The target is a bacterial DUF1330 domain-containing protein: MQKTVDPSGHDFKRLAAEVPQDVPIVMLNLLKFRAVAAYPPEPGRAEVSGRAAYATYSREVAPILQRRGGRPIWHAEVRSAFIAPEGEDWDEVLLVSYPSVQAFLAMVTSAEYQAVTIHRRAALENARLIATLPDQPKG

The starting design is a 68-residue minibinder: NKDGVFDKNNPQFQKDMIELIDELRRKIRRLKRRLRRNPGSSIAPRIRRKLKFTIALFLILYNFFYLQ

Co-folded model of the target and the binder:
């Protein structure tokens, strides 16, 4: 199974072209944690699980995400991939709403976000990050 | 293509980002021209909103890629 954690420049081009700019979005995360987090070597750094590293990322990104209007709206443990190719394997699903694709892109390109991505990169063996438009016109 | 991974020193990433930023700049110019030609049009509010969002996206990516 192809492993991806970070976007490419092509992914930026595709997101900008395919997502309407003036509507709320929900970003769907599929997450596969490493057994042991892959931090760069550093004296004194305790070994932690990928899941623990992702928890660190989640804690540190929360205020950054919130300032841009991002709101986690669903977080769940994956128990079974009922319809999927053999070997498809995910640990968790996370849905985060944003007021627009610009809000999402402003967050991920900000210097403060870039400072915390070391934890996400260390935590994840594999990921998907998929932009969706909510189908619910009223709440 | 994995060669374009999120890395400002990666040549493929640079090419893709430059192209995107240039496309957004051209889109801004087109939208501004439409507003100048038809300022009282019934669609002008929609064009102003699209222009606002396009400028915001352009500035976000330009700052990230060129200034950061």
């Amino acid at each position: 199974m192809q492993k991806t954690v970070d976007p490419s420049g092509h992914d930026f081009k595709r997101l900008a072209a395919e997502v309407p700019q003036d509507v709320p979005i929900v970003m769907l995360n599929l997450l596969k944690f490493r057994a042991v987090a892959a931090y760069p070597p550093e004296p004194g750094r305790a070994e932690v699980s990928g899941r623990a590293a992702y928890a660190t990322y989640s804690r540190e990104v929360a205020p950054i995400l919130q300032r841009r209007g991002g709101r986690p709206i669903w977080h769940a443990e994956v128990r079974s991939a009922f319809i999927a190719p053999e070997g498809e394997d995910w640990d968790e699903v996370l849905l985060v709403s944003y007021p627009s694709v610009q809000a999402f892109l402003a967050m991920v390109t900000s210097a403060e976000y870039q400072a915390v991505t070391i934890h996400r990169r260390a935590a994840l063996e594999n990921a998907r990050l998929i932009a969706t438009l909510p189908d619910q016109p009223k709440g | 293509n994995k060669d374009g991974v999120f890395d400002k020193n990666n040549p493929q990433f640079q090419k893709d980002m430059i192209e995107l930023i240039d496309e957004l700049r051209r889109k801004i110019r087109r939208l501004k021209r439409r507003l100048r030609r038809n300022p009282g049009s019934s669609i002008a509010p929609r064009i102003r909103r699209k222009l606002k969002f396009t400028i915001a996206l352009f500035l976000i990516l330009y700052n990230f890629f060129y200034l950061q």

The site on the target comprises an N-terminal loop and helix running from P7 to A16, a polar loop bearing Q21 and D22, and a largely helical stretch from Q102 to Q114. The binder meets the N-terminal part with its opening loop and first helix, and lays its second helix along the other two. All structures and effects on binding described here are computed with a model, not measured. Each round mutates the reference, the best design so far, and mutations are carried forward only if they improve on it.

Round 1 tests N1E/F13W, which is predicted to weaken binding. Binder N1 has no steady contact, whereas F13, in the first helix, rests against target S8, G9 and F12. The mutant cannot be placed reliably on the target. The larger indole may not fit where the phenyl ring does, although N1E could contribute.

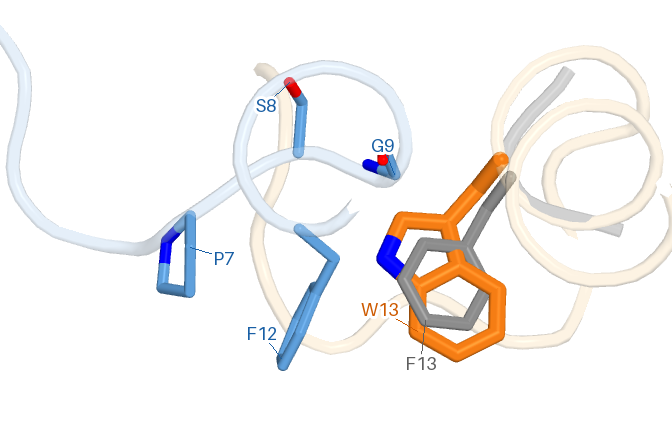
F13W near target P7, S8, G9 and F12, with the old side chain gray, the new one orange and target residues blue. Dashes in these pictures mark polar contacts in a single prediction; the description keeps to bonds found in a majority of the models.

In round 2, L57Q/F64W leaves predicted affinity about the same. In the binder's second helix, L57 only grazes the target, while Q57 hydrogen-bonds to target Q21 and lies against L105. W64 covers target T109 as F64 does. Elsewhere, binder F6 loses target Q114 and binder Q68 loses its hydrogen bond to the T109 backbone, so gains and losses may cancel.

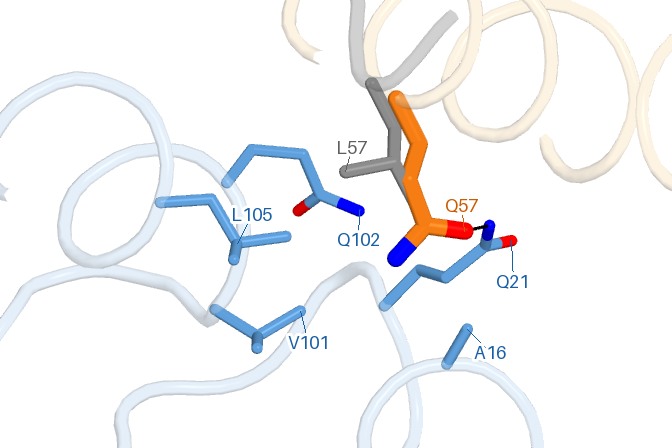
L57Q among target A16, Q21, V101, Q102 and L105.

R49Y/L57T, in round 3, makes no appreciable difference to predicted binding. Binder position 49 exchanges a salt bridge with target D22 for packing against it, and T57 adds a hydrogen bond to target Q102. The salt bridge thus appears replaceable in this combination.

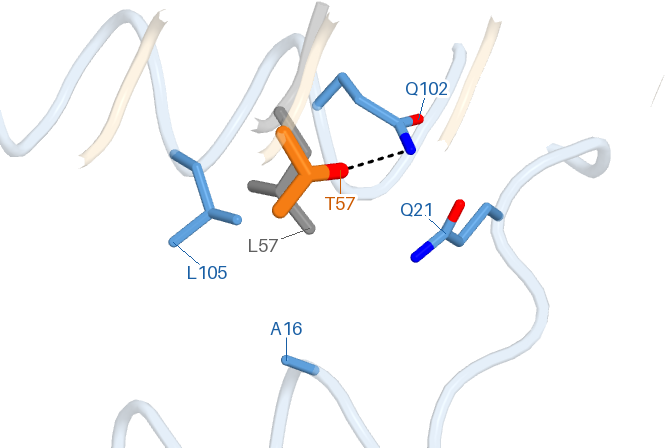
L57T beside target A16, Q21, Q102 and L105.

With L20V/R49E/F53I in round 4, predicted affinity falls. In the reference, binder L20 nestles against target F12, K13 and A16, and binder F53 spans target Q21, D22 and Q102. No dependable bound structure emerges for the mutant. Smaller side chains may leave gaps, and E49 may repel target D22, but these effects cannot be separated.

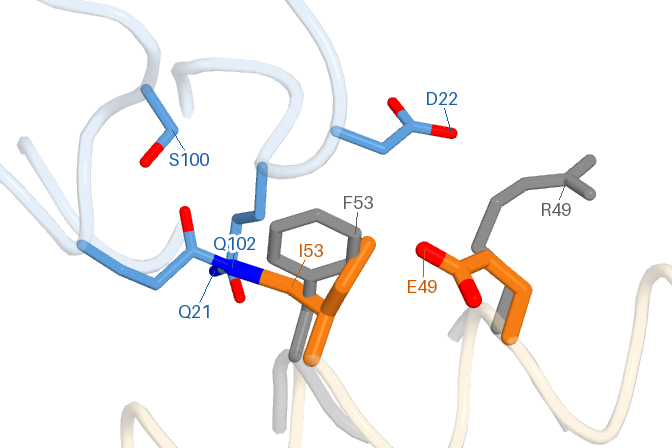
F53I and R49E with target Q21, D22, S100 and Q102.

Round 5 introduces K2Y/D16Y/F53S and is predicted to impair binding severely. Binder D16 normally sits against target G9 and K13, hydrogen-bonds to the H10 backbone and forms a salt bridge with K13. A small carboxylate suits this spot at the start of a target helix, and a bulky, neutral tyrosine probably does not. The binder also loses the F53 ring, while K2 has no stable contact to lose. How the mutant would dock is uncertain.

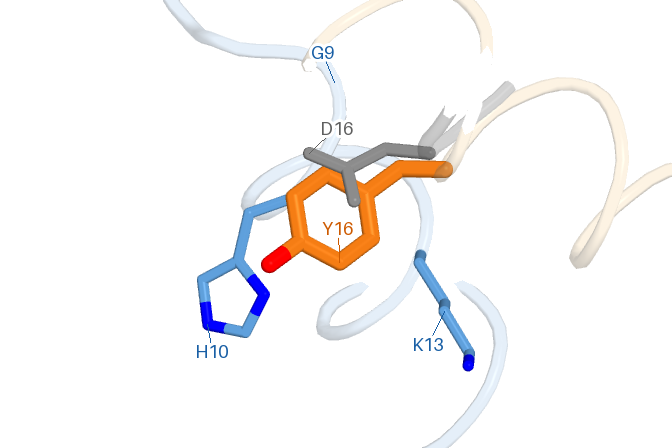
D16Y next to target G9, H10 and K13.

In round 6, F53S/F64H/Q68L is predicted to weaken binding. The mutations remove the ring facing target Q21, D22 and Q102 and alter both binder residues that hold target T109. Leucine has no side-chain group for hydrogen bonding, but without a reliable pose no single cause can be identified.

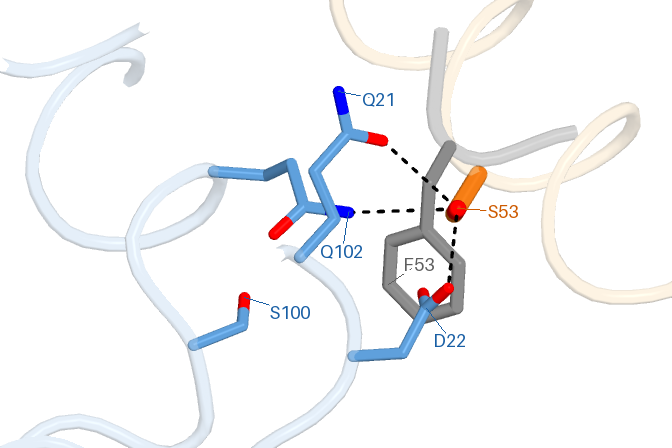
F53S facing target Q21, D22, S100 and Q102.

Round 7 brings F13Y/R49K, and predicted affinity falls sharply. Both changes look conservative, yet the complex is no longer well defined. Lysine keeps the positive charge that pairs with target D22, so suspicion rests on binder position 13, where the close approach to target S8, G9 and F12 may leave no room for a hydroxyl.

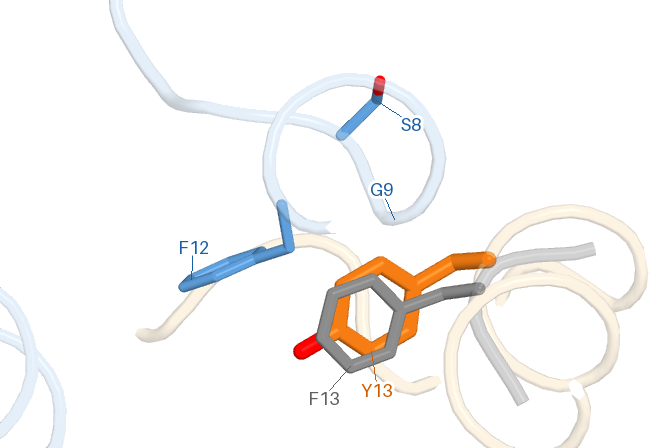
F13Y against target S8, G9 and F12.

K2E/F64K, in round 8, is predicted to weaken binding greatly. Binder K2 makes no lasting contact, while F64 leans on target T109. Replacing that ring with a flexible, charged chain is the likelier cause, though the mutant yields no trustworthy structure to confirm it.

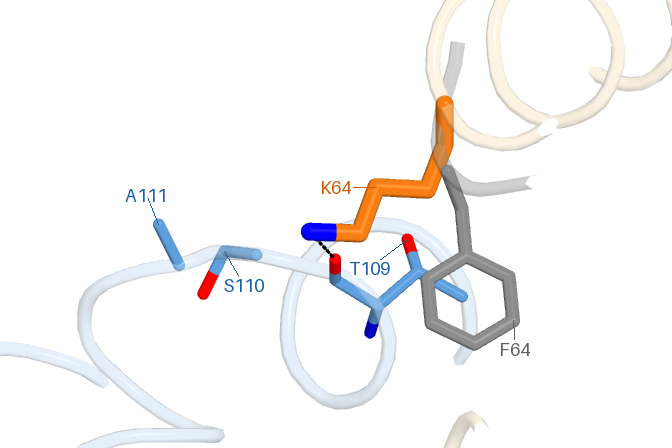
F64K near target T109, S110 and A111.

Round 9 tests G4Q/K50Q/F53N, which is predicted to improve binding. Binder position 4 trades a backbone hydrogen bond with target G9 for packing against target T4, and binder F6 gains contact with target D6. N53 still lies against target Q21 and D22 but lets go of Q102, and Q50 drops a marginal contact with Q21. A small amide may suit this polar patch, or the gain may come from the binder's opening loop. All three mutations enter the reference.

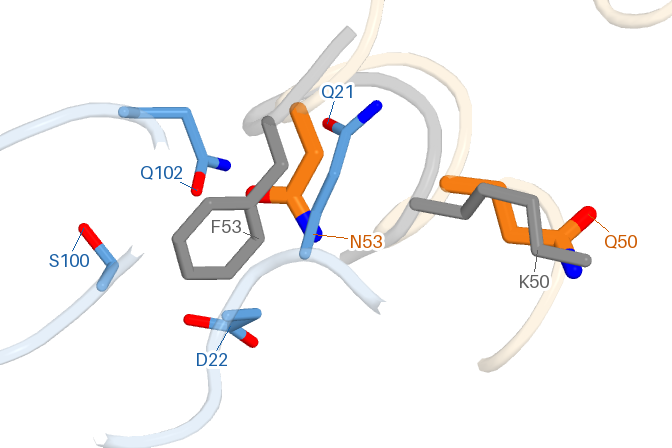
F53N and K50Q with target Q21, D22, S100 and Q102.

With Q4T/F13I/Q68K in round 10, predicted affinity drops steeply. The changes affect the binder's new contact with target T4, its ring against target S8, G9 and F12, and its hydrogen bond to target T109. No clear binding mode remains. A branched isoleucine may be a poor substitute for a flat ring, consistent with the earlier changes at binder position 13.

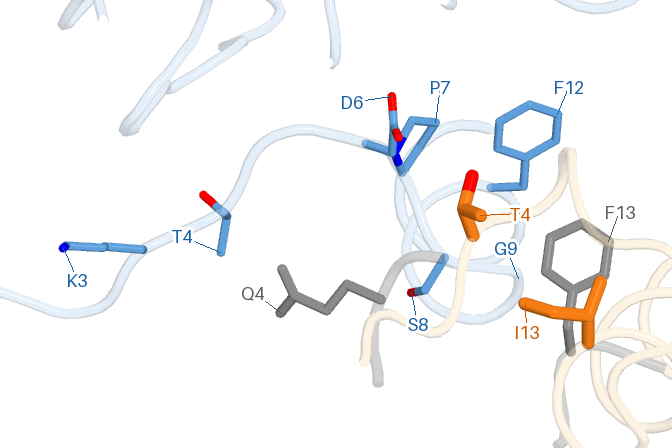
F13I and Q4T among target K3, T4, D6, P7, S8, G9 and F12.

In round 11, Q4F/E19D is predicted to impair binding. Binder F4 leaves target T4 and only brushes D6, while binder F6 exchanges target D6 for V108. D19, one methylene shorter than glutamate, loses the salt bridge with target K13, which suggests that reach matters here as well as charge.

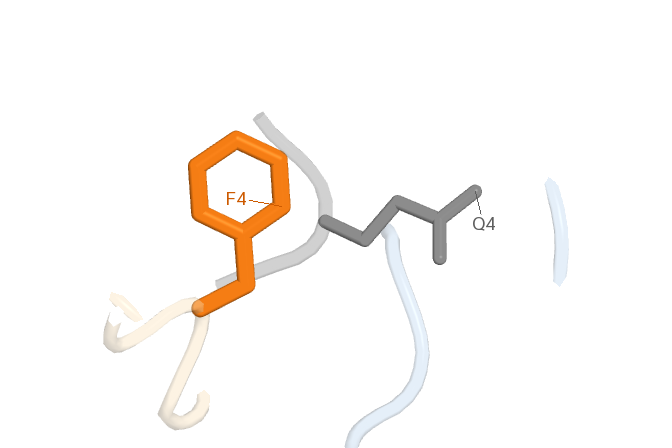
Q4F, with the old binder laid onto the new pose and no target residue close enough to draw.

Round 12 introduces R29E/A56E, and predicted affinity rises. Binder A56 has no steady partner, but the longer E56 reaches from the second helix to pack against target Q102. This is the visible gain, since binder position 29 has no stable contact before or after, although its charge reversal could act indirectly. Both mutations are kept.

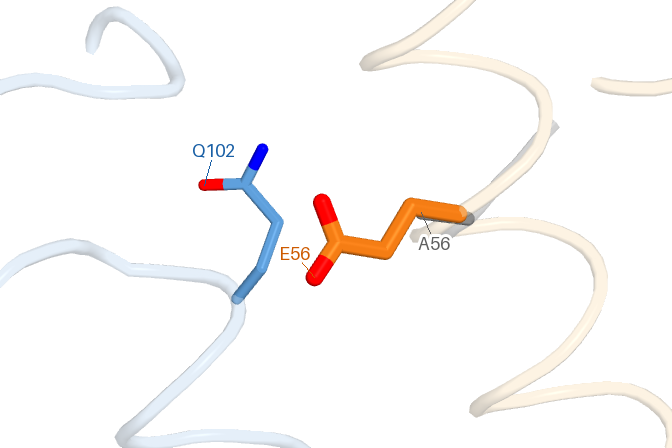
A56E beside target Q102.

D16L/E19F, in round 13, is predicted to impair binding drastically. Both binder carboxylates that pair with target K13 become hydrophobic, and the mutant finds no convincing pose. The probable cause is that the lysine and the nearby H10 backbone are deprived of polar partners.

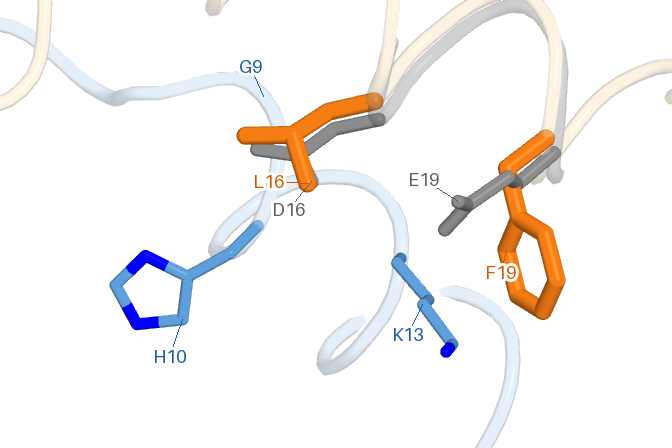
D16L and E19F near target G9, H10 and K13.

Round 14 tests N53H/E56T, and predicted affinity falls. Binder H53 gains a hydrogen bond to target D22 but loses Q21, and the shorter T56 no longer reaches target Q102. The new bond apparently does not repay the lost packing.

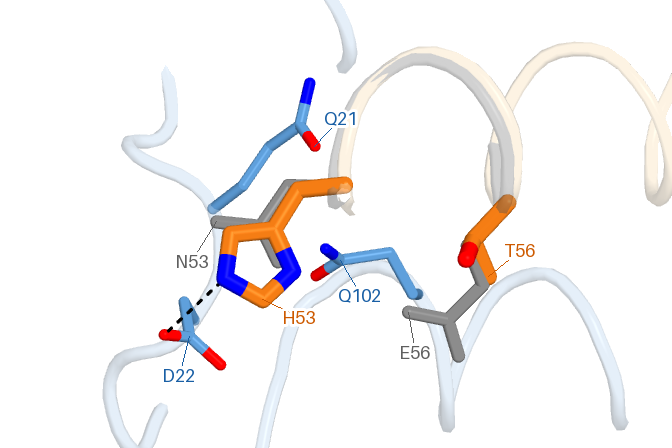
N53H and E56T with target Q21, D22 and Q102.

In round 15, L20N/E56H/F64T is predicted to weaken binding severely. Smaller, polar residues replace the binder's leucine against target F12, K13 and A16 and its ring against target T109, and the glutamate beside target Q102 changes too. Loss of nonpolar packing on both binder helices is a plausible explanation, but the mutant's placement is unresolved.

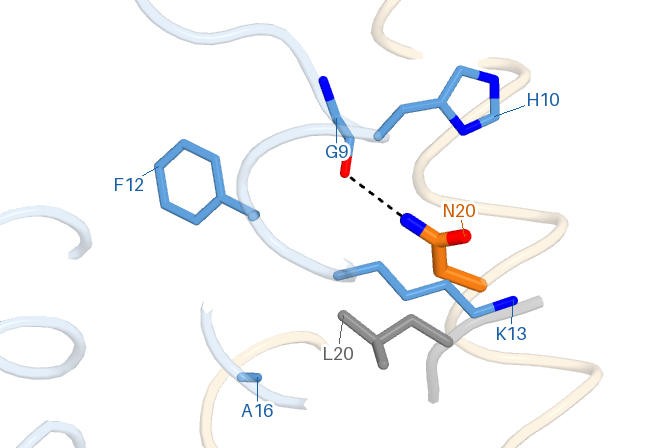
L20N among target G9, H10, F12, K13 and A16.

With L57K/F64M in round 16, predicted affinity falls a long way. Binder position 57 has accepted neutral glutamine and threonine, but a charge near target A16 and L105 may be costly to bury. Methionine also lacks the aromatic face that F64 offers target T109. With no settled pose, either or both could be responsible.

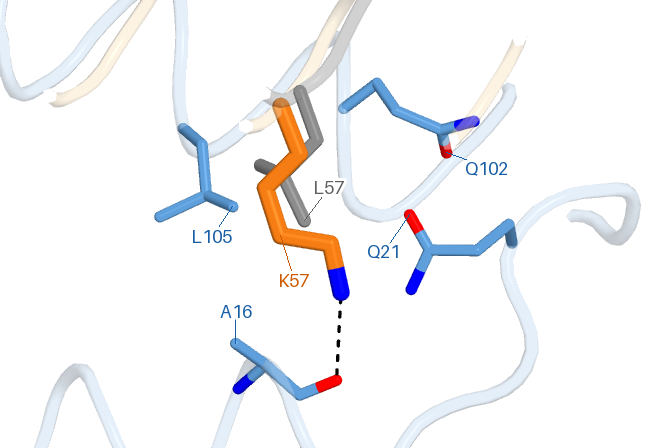
L57K beside target A16, Q21, Q102 and L105.

Round 17 brings F6Q/Q68L, which is predicted to impair binding. Binder F6 bridges target P7, F12 and Q114, whereas Q6 rests only on target D6. Binder L68 gives up the hydrogen bond to the target T109 backbone and most of the contact with A111. Both ends of the binder seem to loosen.

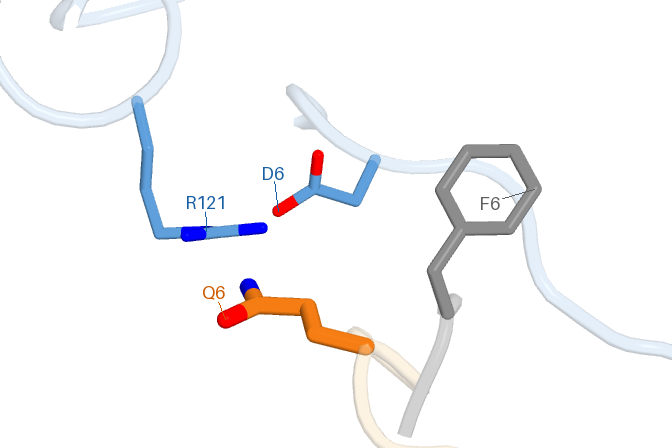
F6Q near target D6 and R121, with the old binder laid onto the new pose.

K2E/F6I/R49A, in round 18, is predicted to weaken binding. Binder I6 contacts target D6, P7 and F12 but misses Q114. Binder position 2 stays free, and R49 by now only skims target D22, so the shorter reach of isoleucine is the most evident loss.

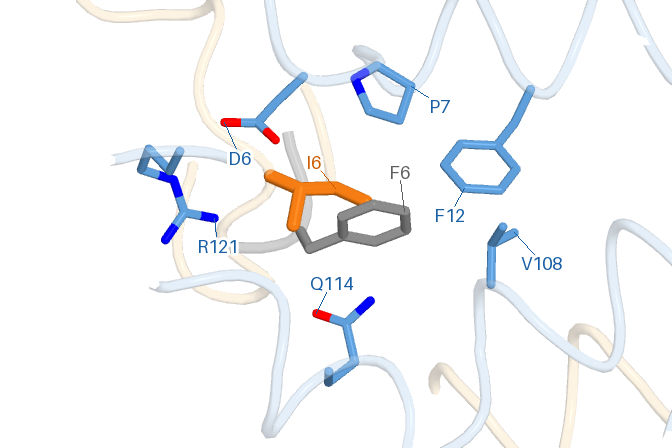
F6I among target D6, P7, F12, V108, Q114 and R121.

Round 19 tests V5K/N9K/S42G, which is predicted to strengthen binding. Where binder V5 merely grazes target P7 and S8, K5 lies along D6, P7 and S8 and hydrogen-bonds to target T4 and the D6 backbone. Lysine's long stem and polar tip seem well matched to this loop. Binder Q4 also gains packing and a hydrogen bond with target R121. Binder K9 and G42 make no steady contacts, so V5K is the likeliest contributor, though it is not tested alone. All three are retained.

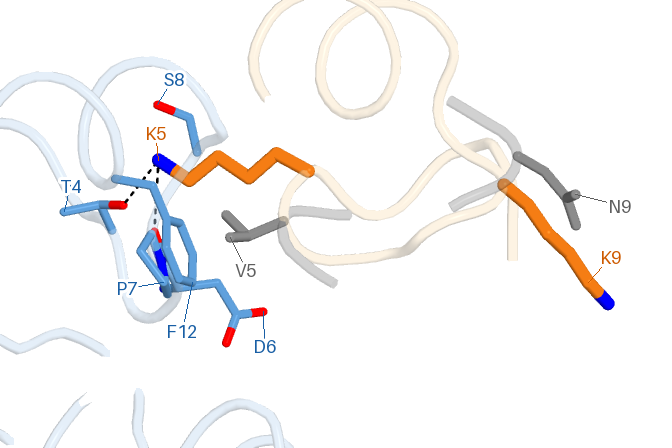
V5K and N9K with target T4, D6, P7, S8 and F12.

The best design carries G4Q/V5K/N9K/R29E/S42G/K50Q/F53N/A56E and is predicted to bind far better than the starting one: NKDQKFDKKNPQFQKDMIELIDELRRKIERLKRRLRRNPGSGIAPRIRRQLKNTIELFLILYNFFYLQ

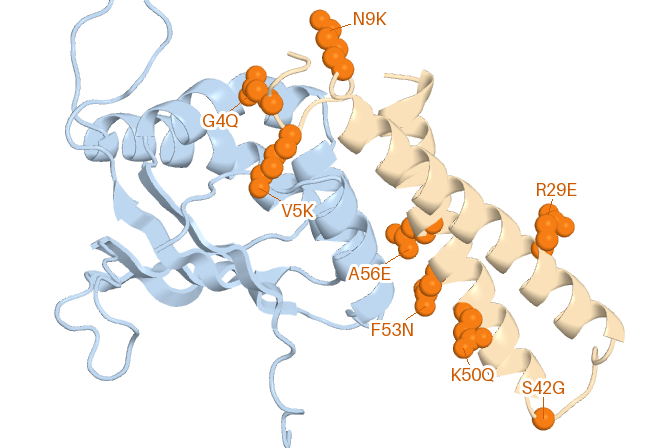
The final complex, with the target pale blue, the binder pale orange and side chains that differ from the start as orange spheres.

Against this target, the predictions favor a nonpolar core bordered by polar contacts, although the role of each position is inferred from combined mutations. Binder F6, F13, M17 and L20 gather around target F12, with phenylalanine preferred at 6 and 13. Acidic D16 and E19 hold target K13. On the binder's second helix, I60 meets target Q102 and A106, and an aromatic residue at 64 covers target T109, whose backbone bonds to binder Q68. At the edges, the favored binder residues are Q4 and K5 for target R121 and the N-terminal loop, a small amide at 53 for target Q21, and a glutamate at 56 for target Q102.

The predictions argue against enlarging, hydroxylating or removing the ring at binder position 13, replacing the acids at 16 and 19 with hydrophobic residues, shortening 19 or 56, and putting smaller or polar residues at 6, 20 or 64. Positions 49 and 57 appear more forgiving, though an acid at 49 and a lysine at 57 both occur in designs with lower predicted affinity.